The target is the enamine deaminase RidA, and the binder is a nanobody directed at a largely helical patch of its surface.

Target sequence: MTVTFHNPPAVPPPPAAYSNLAEIDLGGARLLVLAGQIALDHDGALVGGNDMRAQTQQVFEAIGALLADRGATFTDVVNIRTYLTDMSRLREYGEVRARYLANALPTSTTVEVSRLFRPGALLEVDITAVVQGTD

Starting nanobody: QVQLQESGGGLVQPGGSLRLSCAASGRISRIYRMSWFRQAPGKEREFVATAYWISGVTFYADSVQGRFTVSRDNAKNTVYLQMNSLKPEDTAVYYCAIALRPSREDEYDYWGQGTQVTVSS

The site centres on a target helix carrying Q57, Q58 and E61, flanked by R99 and Y100 on another helix and by a loop that includes H42, V47 and D51. All three nanobody CDRs reach it. Residues are numbered sequentially along each chain, not by an antibody scheme.

Every structure and outcome here is computed, not measured. Each variant is compared with the template, the best design up to that point.

The first swap is E105Y in CDR3, where the binder's glutamate forms a salt bridge with target R99. The variant's predicted affinity comes out far behind the template's. It has no reliable pose, so its contacts cannot be read. Losing the charge pair may matter in this setting.

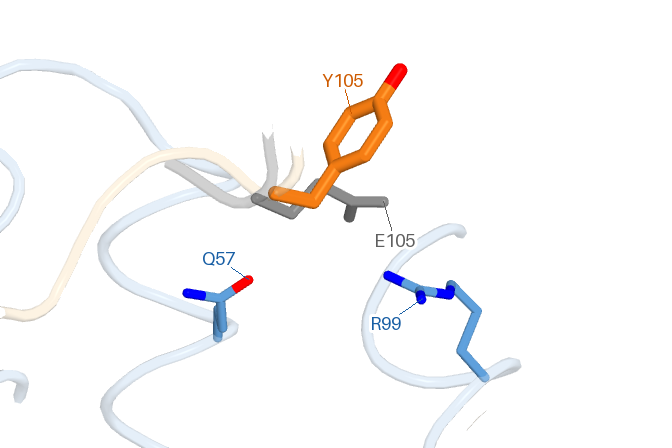
E105Y laid onto the template's pose near target Q57 and R99, with the old side chain gray, the new one orange and target residues blue. Dashes in these pictures mark polar contacts in a single prediction; the text counts only contacts that most of the models share.

Next, Y52F joins E105Y. Binder Y52, in CDR2, hydrogen-bonds to target Q57 and lies against Q57 and E61, while binder E105 pairs with target R99. Together the swaps are predicted to be highly detrimental to binding. The placement is again uncertain, and since E105Y alone does the same, we learn little about removing the hydroxyl at 52.

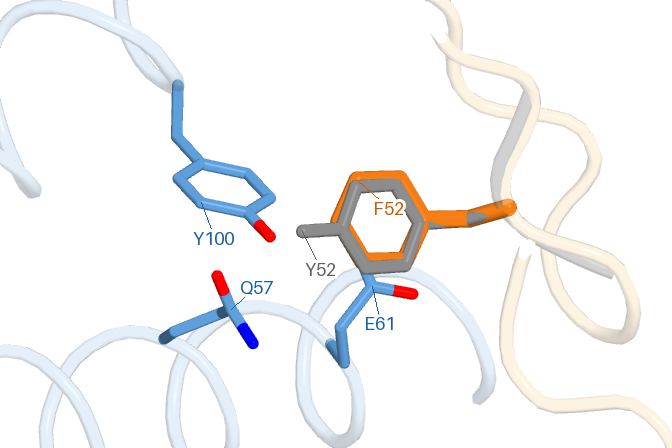
Y52F laid onto the template's pose, with target Q57, E61 and Y100.

E105R reverses the charge of the binder residue that pairs with target R99. The predicted verdict is a large loss. No dependable pose emerges, plausibly because an attraction to R99 becomes a repulsion.

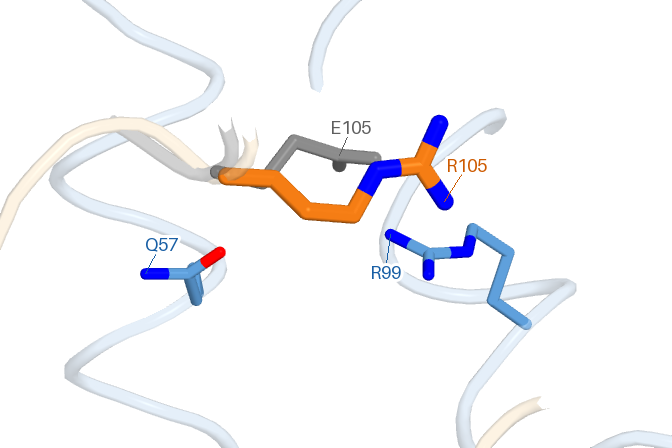
E105R laid onto the template's pose, with target Q57 and R99.

The next variant combines S55G and E105L. Binder S55 hydrogen-bonds to target E61 and rests on G64, and binder E105 supplies the bridge to target R99. Applied to this binder, the pair is predicted to weaken binding greatly. The model cannot place the nanobody with confidence. Both swaps remove a polar side chain, and either could be responsible.

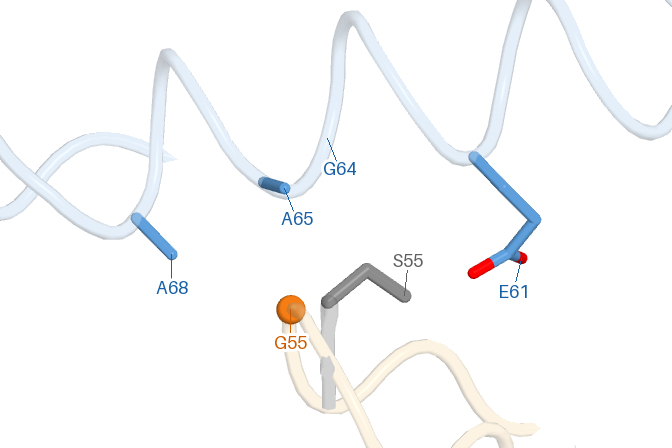
S55G laid onto the template's pose, with target E61, G64, A65 and A68.

Y32N and R104K come together. Binder Y32, in CDR1, hydrogen-bonds to target Q58 and leans on E61, while binder R104, in CDR3, touches target D51. Predicted affinity falls far behind the template's, with no trustworthy pose. Shrinking the aromatic ring is the more drastic chemical change, but this variant cannot separate it from the lysine.

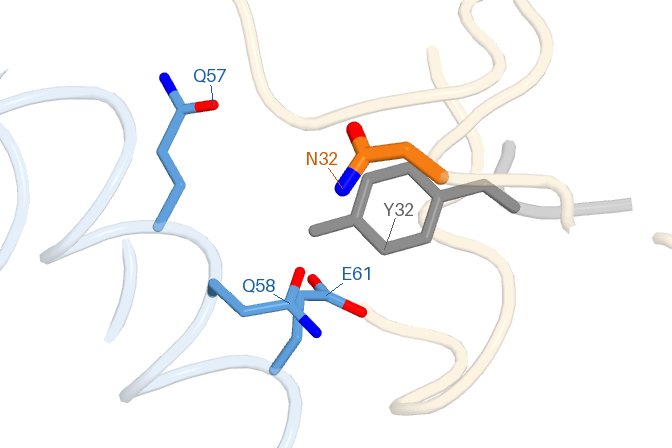
Y32N with target Q57, Q58 and E61.

P102A and S103I alter neighbours in CDR3. Binder P102 sits against target V47 and Q58, and the backbone of binder S103 hydrogen-bonds to target Q57. The pair is expected to be detrimental to binding. Its pose is uncertain; trading a rigid proline and a small serine for other shapes may disturb the loop.

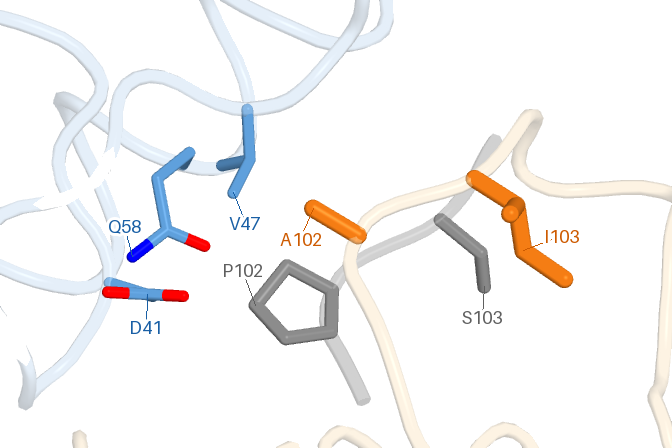
P102A and S103I with target D41, V47 and Q58.

Now R33Q is paired with E105Y. Binder R33, in CDR1, only grazes target Q57, and binder E105 still has its salt bridge to target R99. The predicted verdict is a gain, and this variant becomes the template.

Binder Q33 hydrogen-bonds to target Q57, while binder Y105 lies against target R53, Q57, V96 and R99 and hydrogen-bonds to R99. Binder Y52 trades its bond to target Q57 for one to R99 and picks up Y100. The backbone of binder I54 bonds to target E61, and binder Y32 loses target Q58 and E61. Because E105Y alone fares so poorly, R33Q is what makes the tyrosine workable, perhaps by removing a bulky positive group near the target's arginines. A swap's value can depend on its company.

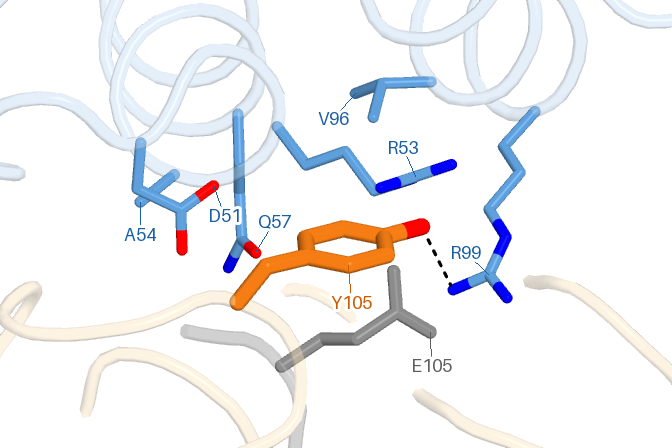
E105Y with target D51, R53, A54, Q57, V96 and R99.

P102V replaces a binder proline that now touches only target V47. In this binder, the swap is predicted to benefit binding, and it is carried forward. The valine keeps V47, adds target A54 and makes a backbone-to-backbone hydrogen bond with target G48. Meanwhile binder Y105 slips off target Q57, and binder D106 loses a salt bridge to target R99. A compact branched side chain probably suits this nonpolar spot, and removing the proline ring frees the backbone.

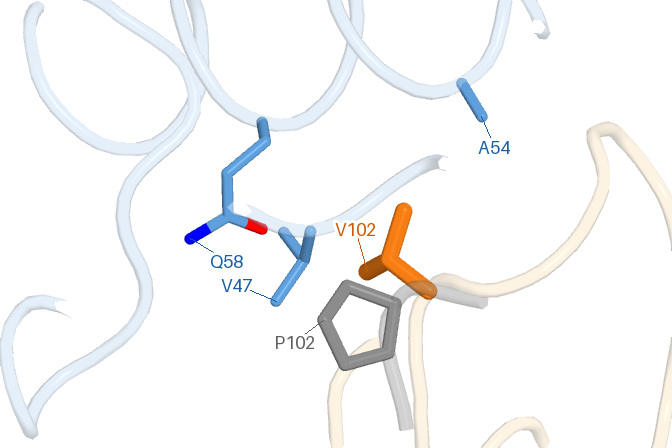
P102V with target V47, A54 and Q58.

R30F changes a CDR1 arginine that both hydrogen-bonds to target H42 and rests against it. The variant's modelled affinity comes out behind the template's. Phenylalanine still touches H42, and binder Y105 regains target Q57, but the ring cannot make the hydrogen bond, which may explain the drop.

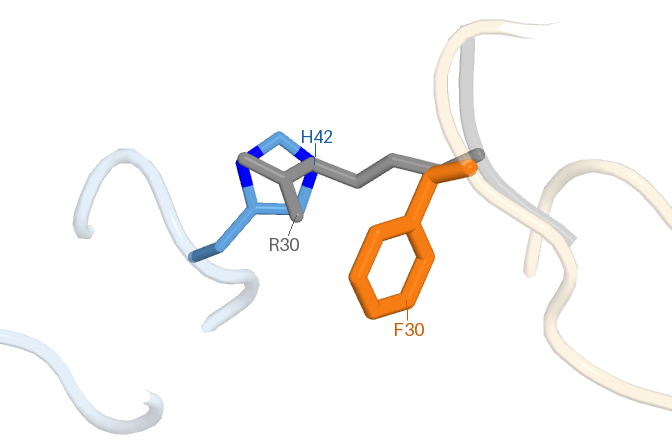
R30F with target H42.

R30N puts a short polar side chain in place of the same arginine, with its bonding and packing at target H42. This swap is predicted to be detrimental to binding. Asparagine keeps a hydrogen bond but loses the packing. Taken with phenylalanine, this suggests that arginine is favored for being long and polar enough to do both, though its charge may also count.

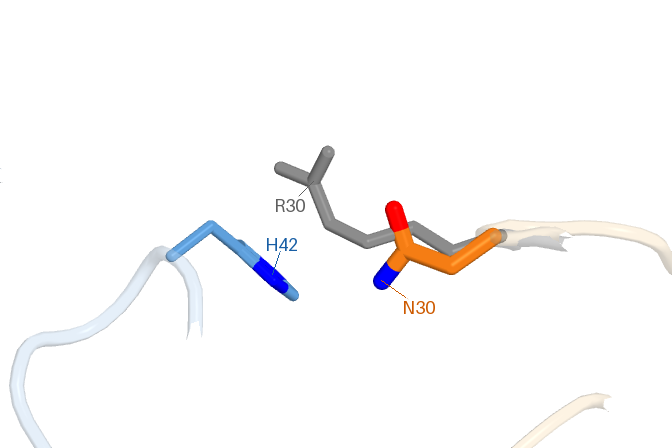
R30N with target H42.

Q33K and V102M follow. Binder Q33 hydrogen-bonds to target Q57, and binder V102 touches target V47 and A54 and bonds to the G48 backbone. The predicted verdict is a large loss.

The nanobody shifts, and its K33 finds no stable partner. Binder M102 reaches target V11, D41, H42, Q58 and A62, with backbone hydrogen bonds to H42, while binder R30 loses H42 entirely. Binder Y52 switches its bond from target R99 to Q57, and binder Y32 and S55 gain packing. Either swap could drive the shift, and the new contacts evidently do not repay what is lost.

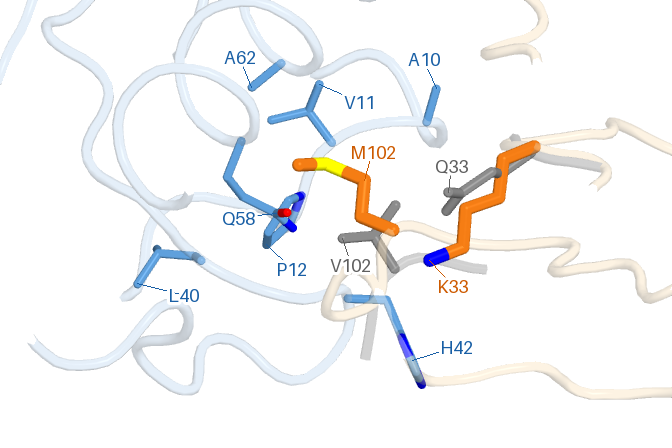
V102M and Q33K, with the template laid onto the variant's pose, near target A10, V11, P12, L40, H42, Q58 and A62.

Y105S removes a binder ring that lies against target R53, A54 and V96 and hydrogen-bonds to R99, while its backbone bonds to target D51. Applied to the template, the swap is predicted to weaken binding. Serine keeps only the D51 bond and the R53 contact, so it is probably too small to cover the patch or reach R99.

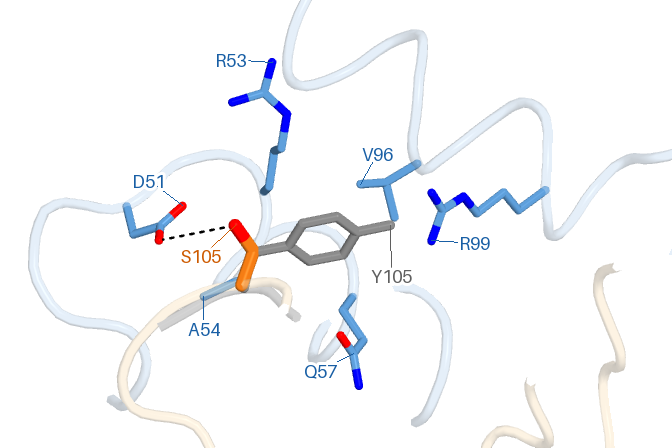
Y105S with target D51, R53, A54, Q57, V96 and R99.

Y105E puts the starting glutamate in place of that tyrosine, which spans target D51, R53, A54, V96 and R99. Predicted affinity comes out far behind the template's. The glutamate touches R53 and forms salt bridges with R53 and R99, but gives up A54, V96 and the backbone bond to D51. In this template, charge pairing seems a poor substitute for the ring, perhaps because a carboxylate is costly to pull out of water.

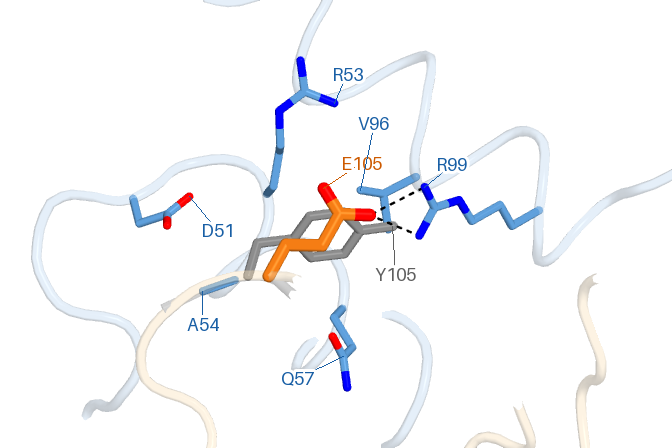
Y105E with target D51, R53, A54, Q57, V96 and R99.

Y52S shrinks a binder tyrosine that lies against target Q57, E61 and Y100 and hydrogen-bonds to R99. The swap is expected to be beneficial for binding, and the variant becomes the template. Serine hydrogen-bonds to target E61, and binder Y32 returns to the interface, touching target Q57 and E61 and bonding to Q58. The backbone bonds from binder I54 to target E61 and from binder V102 to target G48 disappear. The smaller residue may let the CDRs settle better against the helix.

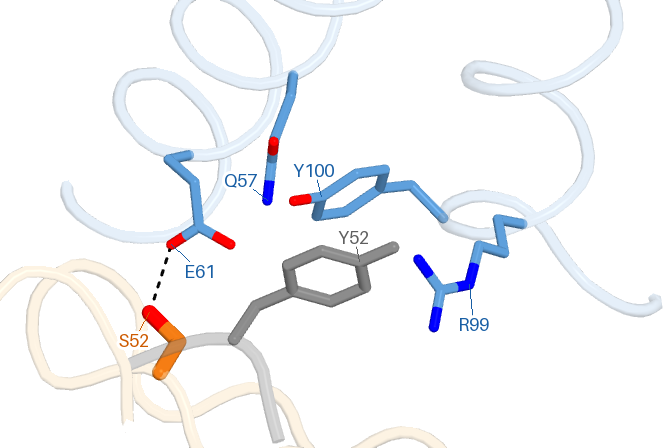
Y52S with target Q57, E61, R99 and Y100.

V57I is combined with Y105R. Binder V57 rests on target F74, and binder Y105 covers target R53, A54, Q57 and V96, bonding to D51 and R99. The predicted verdict is a large loss, with no reliable pose. An arginine between target R53 and R99 is the likelier cause, in line with E105R, although the isoleucine is not tested alone.

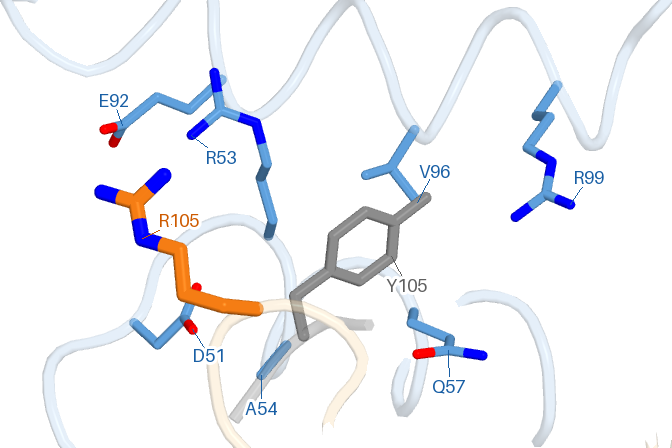
Y105R laid onto the template's pose, with target D51, R53, A54, Q57, E92, V96 and R99.

The best design overall carries R33Q, Y52S, P102V and E105Y. It has a confidently modelled interface and is predicted to bind far better than the starting nanobody.

Final sequence: QVQLQESGGGLVQPGGSLRLSCAASGRISRIYQMSWFRQAPGKEREFVATASWISGVTFYADSVQGRFTVSRDNAKNTVYLQMNSLKPEDTAVYYCAIALRVSRYDEYDYWGQGTQVTVSS

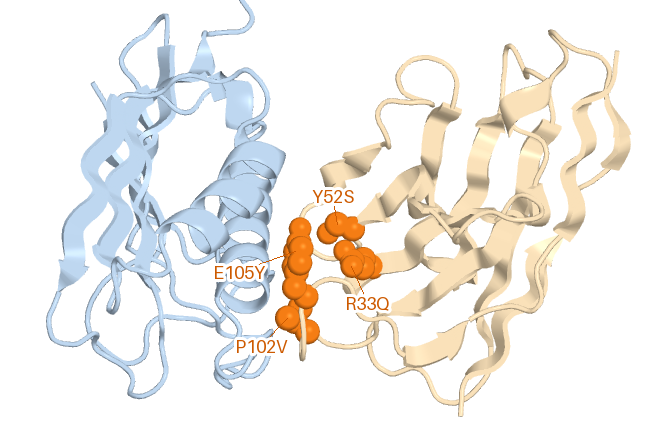
The whole final complex, with the target pale blue, the binder pale orange and the side chains that differ from the start as orange spheres.

For this target, the predictions favor a tyrosine at binder position 105, covering target R53, A54 and V96 and bonding to R99, provided it comes with glutamine in place of arginine at 33. The target's Q57, Q58 and E61 suit neutral hydrogen-bonding partners, supplied by binder Q33, Y32, S52 and S55, with small size favored at 52. Valine is preferred to proline at binder 102, beside target A54, and arginine at binder 30 both bonds to and packs against target H42. Binder V57 and F59 add nonpolar contact with target F74 and Y100, though their individual worth is untested.

The predictions argue against positive charge at binder 105, probably also at 33, and against trading the ring at 105 for a small residue or a salt bridge once Q33 is present. They also disfavor residues at 30 that can only pack or only hydrogen-bond, and changes that win new contacts while pulling the binder out of its pose.